The target is coenzyme PQQ synthesis protein D (PqqD) from Spirochaetota.

Target sequence: MIKLHSGLGLSEIDGETVILDSRSGRYYALNGTGSRMLALVLEKGSVAAMLEAMSAEYDVPEDVLAKDWDTLRKELSSRNLLESGA

Starting antibody Fv, with heavy (H:) and light (L:) chains each numbered sequentially: VH: QVQLQQSGPELVKPGVSVKISCKASGYDFADYILYWVKQRPGQGLEWIGWILAAIDLIKYNEKFKGKATLTADTSSSTASMQLSSLTSEDSAVYFCARSQDLTFDYWGQGTSVTVSS VL: DIVLTQSPASLAVSLGQRATISCRASESLYFSGYNYLNWYQQKPGQPPKLLIYRASTLQSGIPARFSGSGSRTDFTLTINPVEADDVATYYCQQISYEEATFGSGTKLEIK

Predicted structure:
Amino acid sequence: MIKLHSGLGLSEIDGETVILDSRSGRYYALNGTGSRMLALVLEKGSVAAMLEAMSAEYDVPEDVLAKDWDTLRKELSSRNLLESGA
Amino acid sequence: QVQLQQSGPELVKPGVSVKISCKASGYDFADYILYWVKQRPGQGLEWIGWILAAIDLIKYNEKFKGKATLTADTSSSTASMQLSSLTSEDSAVYFCARSQDLTFDYWGQGTSVTVSS
Amino acid sequence: DIVLTQSPASLAVSLGQRATISCRASESLYFSGYNYLNWYQQKPGQPPKLLIYRASTLQSGIPARFSGSGSRTDFTLTINPVEADDVATYYCQQISYEEATFGSGTKLEIK
């Protein structure tokens, strides 16, 4: 189960997601595709469900989206934006 | 040490454009929102817009749309603001400021723009 | 658009006395667990300097004689005791993810 750290603030600006990490005071941003992936995985509670929905929405194979998700997940993790065990 | 170094003063005629720069050092430039702020002589502070350089995300105060254009170059850690079609109303000191955790914790020294008529 | 109303516009205070500056917001500034109202000091020819953030948190390196209080729409900056170095203009600021606006400023002078 993917869960964001509770210390984050999120705002959507022009289809992008701006994340403030109150622990460090840094801002981080996701572009439209990354923003949509994050929103769907949080809403649906499963990476598989997110990939299926994204594949249908963007007409892109799930294996391509899975690689994009892995990149995004690693980036979020490297910035400590995910809850432990996520 | 976090530092924001702005370009020098500008004396210009009405109708031209000017570009003001703000060079950042001592922090990860792309990870912080950078604001631009106007201060006319004897008046208060007015936000112009901001940029988050990681993805060139820009938000303008509606009052300054069409007047100000914000850009950033992450390779040189430099933000710039162009002010177009200058009038005497644009004569002011212009600051860049780093936003950290919803504060302006570091400011540039200010750039004076004087529009002579 | 949020409007910040500062009062007074100017204030003269004797050395060693208390100065109190008020900032009222047209809307609540409370979100995400905090009141996002900041206070800045500006001396002539200098950029503003952050004093207080989140209504009441003292910025690192700022003397403890500065304090902030209030919530939602009504906020106060207190300087006690006032020293000669405190002659400046003081601004409140509201800030969100999308924008930041400032109060009109309060000029502090020594009587």

All structures and binding effects described here are predicted by computation, and none has been measured.

## Step 1: H:Leu102

Problem: What does H:Leu102Tyr do in CDR-H3?

Solution: The modelled interaction gets much weaker. Leucine rests against the target's Leu20 and Tyr27 and makes a backbone hydrogen bond to Tyr27. Tyrosine leaves no reliable binding pose, perhaps because its ring fits this spot poorly.

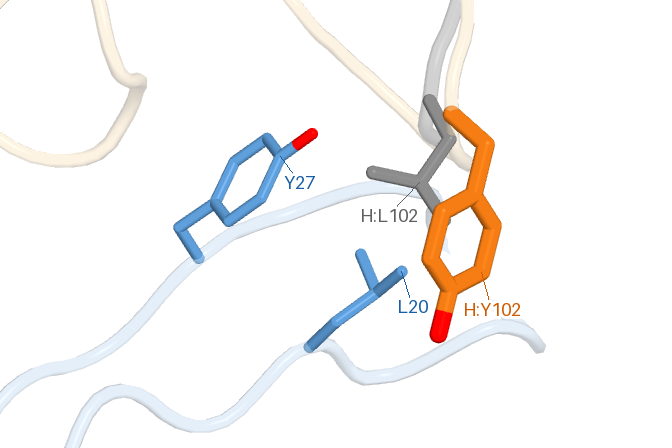
H:Leu102Tyr overlaid on the earlier pose, with the old side chain gray, the new one orange, and target Leu20 and Tyr27 blue. Dashes in these pictures mark polar contacts in a single prediction; some don't hold up in repeat predictions, and the text doesn't count them.

## Step 2: H:Leu57

Problem: How does H:Leu57Trp fare in CDR-H2?

Solution: Predicted binding becomes far weaker. Leucine lies against the target's Glu16, whereas the tryptophan variant cannot be placed with confidence. Its bulk may be responsible.

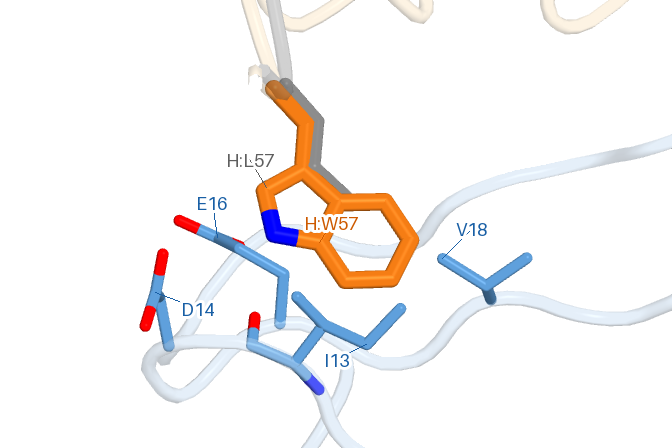
H:Leu57Trp overlaid on the earlier pose, near target Ile13, Glu16 and Val18.

## Step 3: H:Leu52 and H:Leu57

Problem: What follows from H:Leu52Met + H:Leu57Ile?

Solution: The modelled interaction weakens sharply. H:Leu52 covers the target's Val18 and Tyr27, and H:Leu57 meets Glu16. The swaps preserve hydrophobicity but change shape, and the pose becomes uncertain. Either could be the cause.

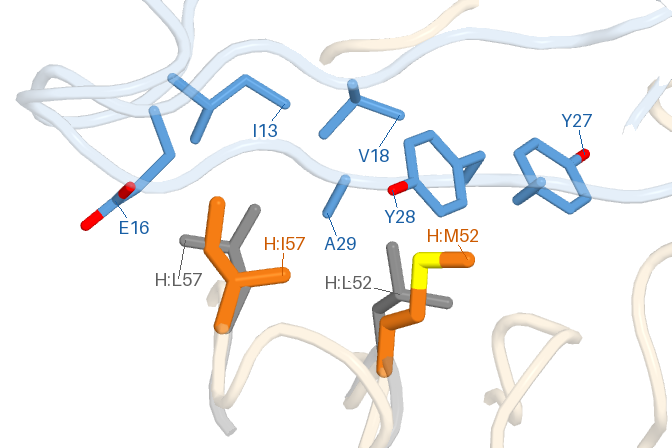
H:Leu52Met + H:Leu57Ile overlaid on the earlier pose, near target Glu16, Val18 and Tyr27.

## Step 4: H:Ile55

Problem: What is the effect of H:Ile55Leu in CDR-H2?

Solution: The result is a much weaker modelled interaction. Isoleucine touches the target's Glu16 and Ala29, while its isomer yields no dependable pose. The contacts do not explain so large an effect.

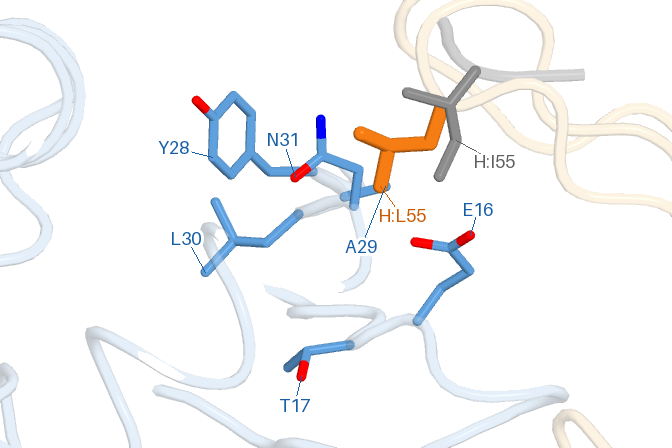
H:Ile55Leu overlaid on the earlier pose, near target Glu16 and Ala29.

## Step 5: H:Ile33 and L:Tyr97

Problem: What happens with H:Ile33Leu + L:Tyr97Met?

Solution: The modelled interaction gets stronger, and both swaps carry forward. In CDR-H1, leucine keeps isoleucine's contact with the target's Tyr27. In CDR-L3, methionine retains target Ser11 and Leu20 and trades Gly9 for Val18 and Tyr27. Its flexible chain may suit this hydrophobic patch, though neither swap is tested alone.

Elsewhere, H:Asp101 and L:Arg54 gain hydrogen bonds to target Ser22, while H:Asp31 loses its salt bridge to Arg79 and H:Ile55 leaves Glu16.

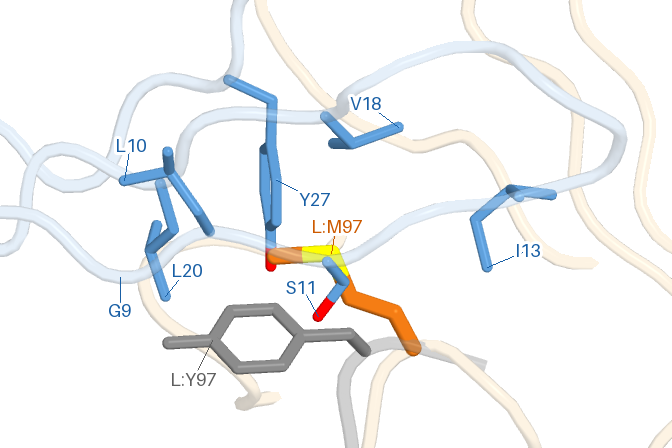
L:Tyr97Met with target Ser11, Val18, Leu20 and Tyr27.

## Step 6: H:Tyr32

Problem: What does H:Tyr32Ser change in CDR-H1?

Solution: Against the best design so far, the modelled interaction is far weaker. Tyrosine lies along the target's Gly25 and Arg26. Serine probably cannot cover that surface, and no convincing pose emerges.

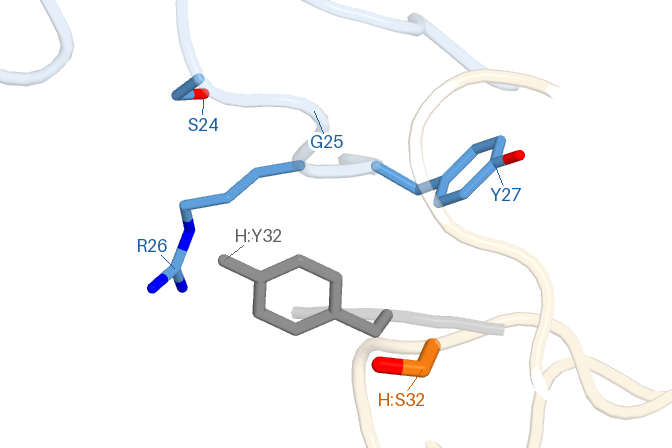
H:Tyr32Ser with target Gly25 and Arg26.

## Step 7: H:Leu102

Problem: How does H:Leu102Met compare?

Solution: Predicted binding weakens greatly. Leucine contacts the target's Leu20 and bonds to Tyr27 through the backbone, but methionine gives no trustworthy pose. Together with the tyrosine result, this suggests that leucine's branched shape matters.

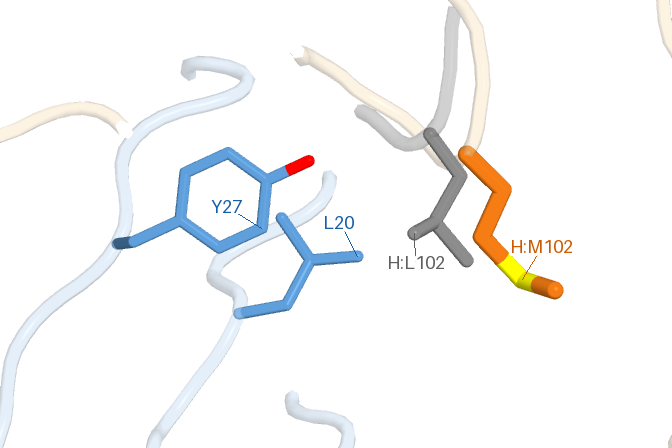
H:Leu102Met overlaid on the earlier pose, near target Leu20 and Tyr27.

## Step 8: H:Ser99 and L:Met97

Problem: What comes of H:Ser99Gly + L:Met97Ser?

Solution: The modelled interaction gets much weaker. H:Ser99, in CDR-H3, hydrogen-bonds to the target's Tyr27, and L:Met97 spans Ser11, Val18, Leu20 and Tyr27. Both swaps remove atoms around Tyr27, which may be why the pose becomes unreliable.

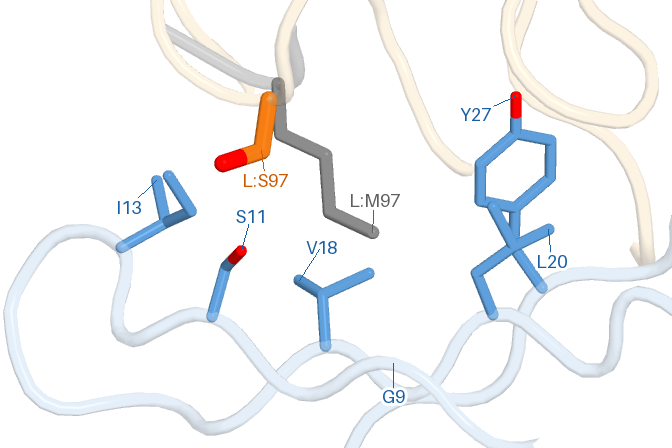
L:Met97Ser overlaid on the earlier pose, near target Val18, Leu20 and Tyr27.

## Step 9: H:Asp101

Problem: What does H:Asp101Gly do in CDR-H3?

Solution: The modelled interaction is essentially unchanged, and aspartate stays. Glycine gives up the hydrogen bond to the target's Ser22, as does L:Arg54, but keeps the backbone bond with Gly25. H:Gln100 gains a bond to the backbone of target Ser24. The aspartate side chain seems dispensable.

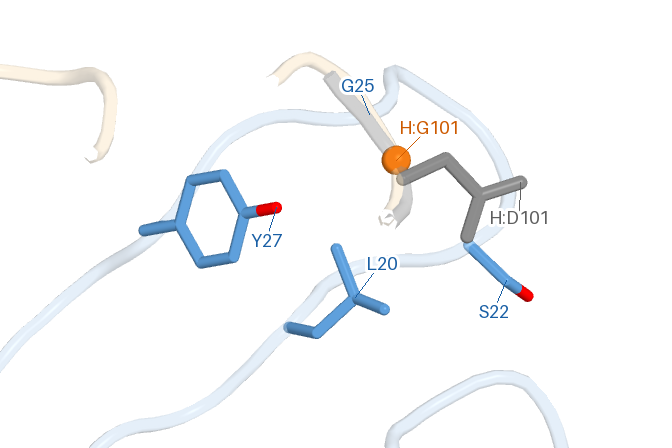
H:Asp101Gly with target Ser22 and Gly25.

## Step 10: H:Gln100

Problem: How does the design respond to H:Gln100Ser in CDR-H3?

Solution: A stronger modelled interaction makes this the best design so far. Glutamine presses against the target's Gly25, whereas serine only grazes Ser24, Gly25 and Tyr27. L:Met97 also loses target Leu20. The contacts do not explain the gain, though a smaller residue might ease crowding.

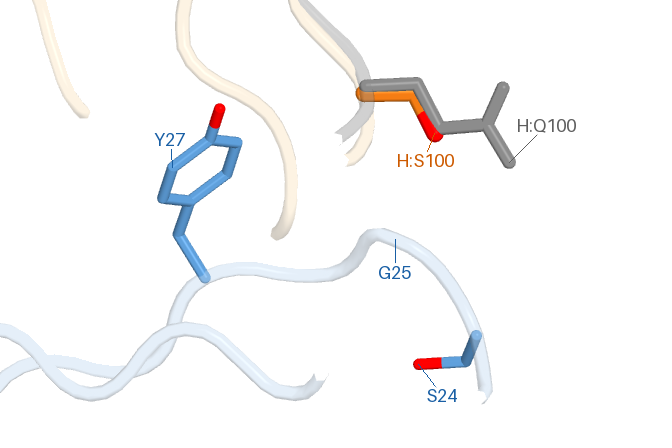
H:Gln100Ser with target Ser24, Gly25 and Tyr27.

## Step 11: H:Leu33, H:Ser99 and H:Asp101

Problem: What results from H:Leu33Arg + H:Ser99Met + H:Asp101Gly?

Solution: The modelled interaction becomes far weaker, with no credible pose. Glycine at H:101 was tolerated earlier, so suspicion falls on the other swaps. They put a charge and extra bulk where H:Leu33 and H:Ser99 meet the target's Tyr27.

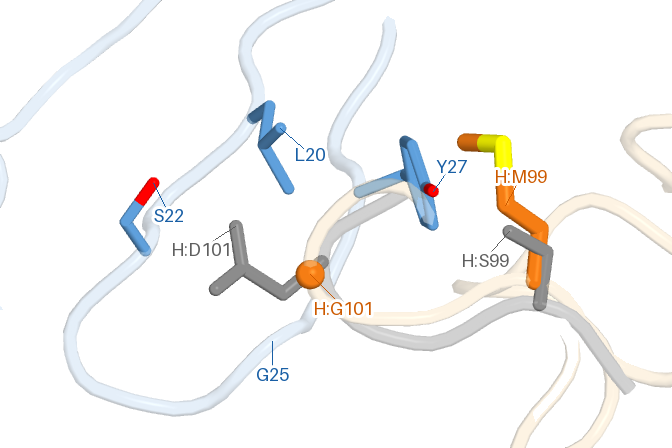
H:Asp101Gly + H:Ser99Met overlaid on the earlier pose, near target Ser22, Gly25 and Tyr27.

## Step 12: H:Ile55

Problem: What happens with H:Ile55Phe?

Solution: The modelled interaction strengthens, and phenylalanine is kept. Isoleucine touches the target's Ala29, while the ring reaches Tyr28 as well. H:Leu52 also gains target Tyr28, and L:Met97 regains Leu20. Since leucine at H:55 fared badly earlier, the benefit likely comes from the broad aromatic face more than from hydrophobicity alone.

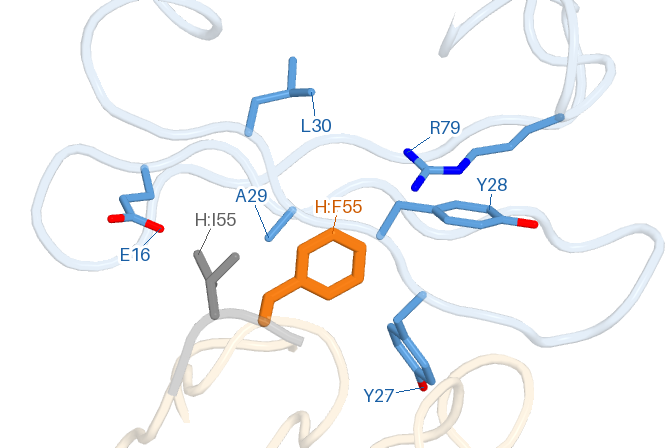
H:Ile55Phe with target Tyr28 and Ala29.

## Step 13: H:Asp31, L:Ser32 and L:Ile95

Problem: What is the effect of H:Asp31Glu + L:Ser32Leu + L:Ile95Ser?

Solution: Predicted binding gets stronger, and all three carry forward. In CDR-H1, glutamate preserves aspartate's salt bridge to the target's Arg26 and backbone bond with Tyr27. In CDR-L1, leucine reaches target Leu8 and Gly9, where serine had no lasting contact. L:95, in CDR-L3, has no consistent contact before or after.

L:Met97 adds target Leu10, while H:Asp101 loses its hydrogen bond to Ser22 and L:Arg54 shifts to that residue's backbone. The new hydrophobic coverage plausibly helps, but no swap is isolated.

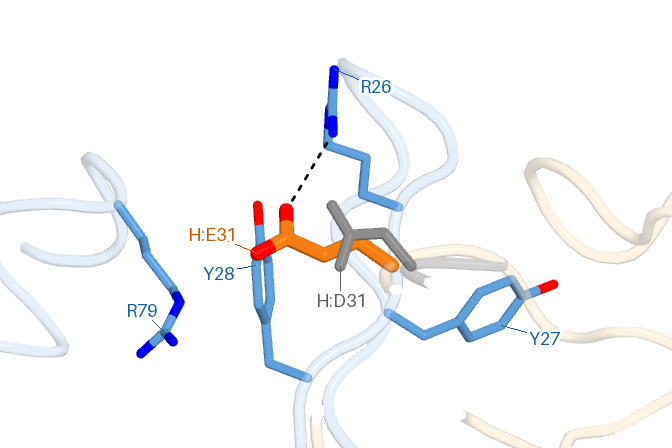
H:Asp31Glu with target Arg26 and Tyr27.

## Step 14: H:Glu31, H:Ser100 and L:Met97

Problem: How does H:Glu31Asp + H:Ser100Glu + L:Met97Phe fare?

Solution: The modelled interaction is much weaker. Aspartate keeps the bonds to the target's Arg26 and Tyr27, glutamate leans on Gly25 where serine only brushed it, and phenylalanine trades Leu10 for Gly9. These contacts do not account for the drop, although H:100 and L:97 both return to side chains resembling their starting ones.

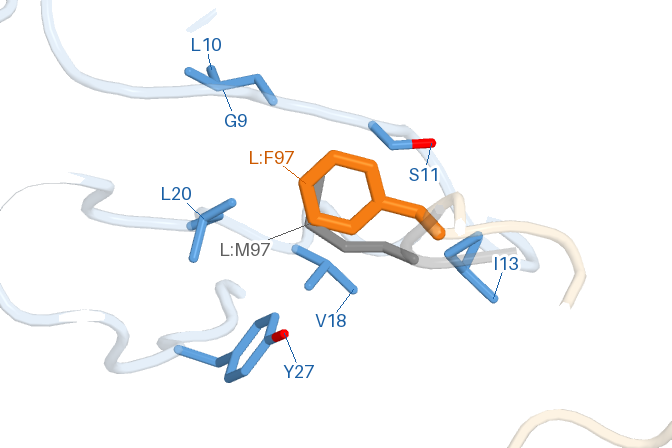
L:Met97Phe with target Gly9, Leu10, Val18, Leu20 and Tyr27.

## Step 15: H:Tyr32

Problem: What does H:Tyr32Asn do?

Solution: A large weakening of the modelled interaction follows. Asparagine only skims the target's Gly25 and Arg26, which tyrosine covers, and H:Ser99 loses its packing against Tyr27. A new hydrogen bond from H:Ser100 to the Gly25 backbone does not compensate. As with serine, the missing ring is the likely cause.

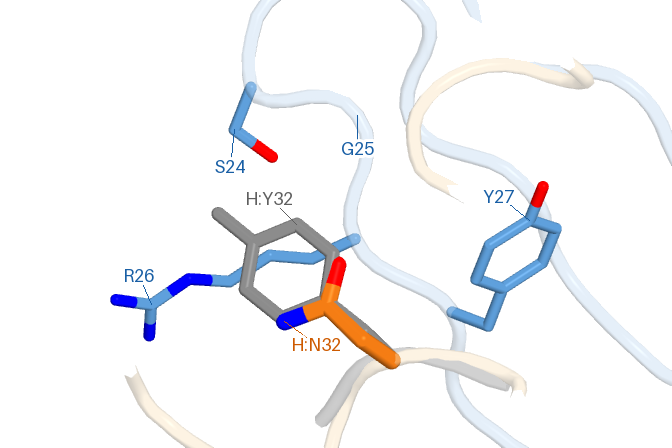
H:Tyr32Asn with target Gly25, Arg26 and Tyr27.

## Step 16: H:Leu57 and L:Leu32

Problem: What comes of H:Leu57Asn + L:Leu32Lys?

Solution: The modelled interaction gets weaker. Asparagine turns leucine's faint contacts into a hydrogen bond with the target's Glu16 and packing against Val18. Lysine bonds to the Leu8 backbone but gives up leucine's coverage of Leu8 and Gly9, and H:Phe55 loses target Tyr28. The new polar bonds may not repay the lost hydrophobic contact.

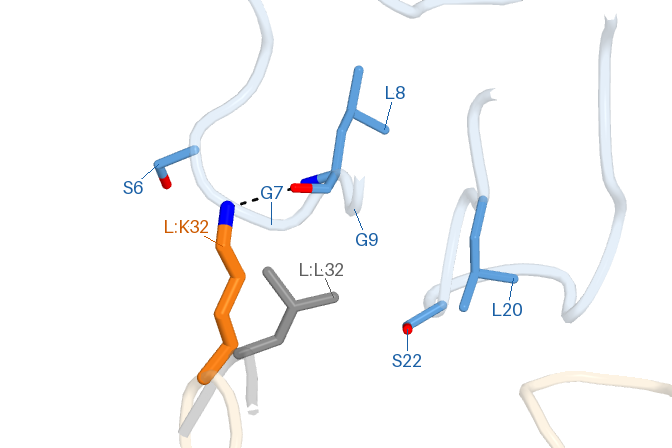
L:Leu32Lys with target Leu8 and Gly9.

## Step 17: H:Tyr32 and H:Phe55

Problem: What happens with H:Tyr32Glu + H:Phe55Arg?

Solution: Predicted binding is far weaker, and the pose is uncertain. Charged side chains replace the rings that cover the target's Gly25 and Arg26, and Tyr28 and Ala29. Losing H:Tyr32 could suffice, so arginine's share is unknown.

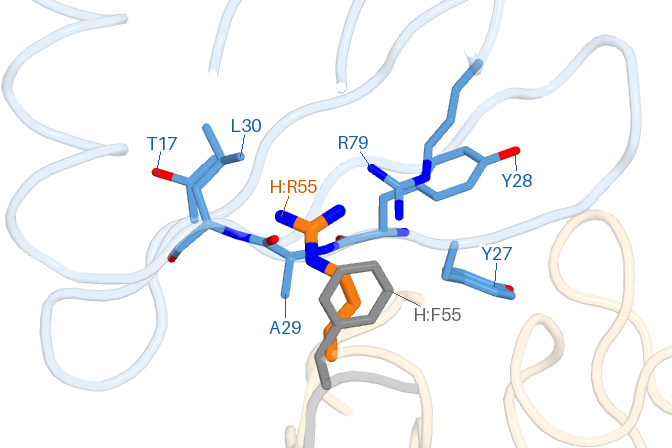
H:Phe55Arg overlaid on the earlier pose, near target Tyr28 and Ala29.

## What the predictions favor

The best design overall comes from step 13, with a confidently modelled interface and much stronger predicted binding than the start. It carries H:Asp31Glu + H:Ile33Leu + H:Ile55Phe + H:Gln100Ser + L:Ser32Leu + L:Ile95Ser + L:Tyr97Met.

Final sequence: VH: QVQLQQSGPELVKPGVSVKISCKASGYDFAEYLLYWVKQRPGQGLEWIGWILAAFDLIKYNEKFKGKATLTADTSSSTASMQLSSLTSEDSAVYFCARSSDLTFDYWGQGTSVTVSS VL: DIVLTQSPASLAVSLGQRATISCRASESLYFLGYNYLNWYQQKPGQPPKLLIYRASTLQSGIPARFSGSGSRTDFTLTINPVEADDVATYYCQQSSMEEATFGSGTKLEIK

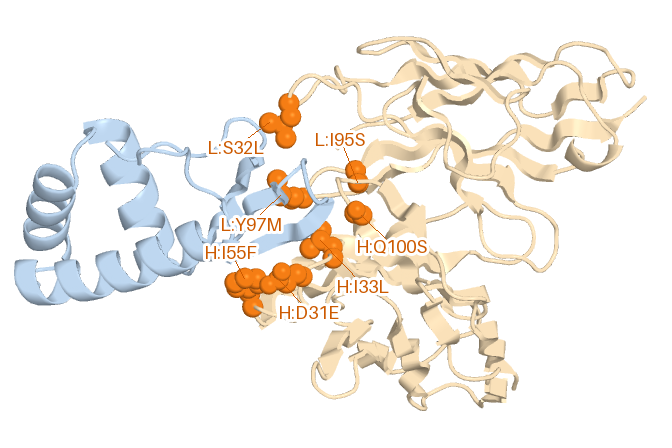
The final complex, with the target pale blue, the binder pale orange, and side chains that differ from the start as orange spheres.

The predictions favor close hydrophobic fit around the target's Val18, Leu20 and Tyr27, supplied by H:Leu33, H:Leu52, H:Leu102 and the flexible L:Met97, with small H:Ser99 hydrogen-bonding to Tyr27. They favor aromatic rings at H:32, against target Gly25 and Arg26, and at H:55, against Tyr28 and Ala29.

In the best model, acidic H:Asp28 and H:Glu31 pair with target Arg26, L:Leu32 covers Leu8 and Gly9, and H:Trp50 and L:Glu98 meet Ile13. H:100 does best with small serine, while H:101 appears to contribute mainly through its backbone.

The predictions disfavor removing the ring at H:32, tyrosine or methionine at H:102, tryptophan at H:57 and leucine at H:55. Combinations that replace hydrophobic contacts with polar or charged side chains also fare poorly, even when they add hydrogen bonds.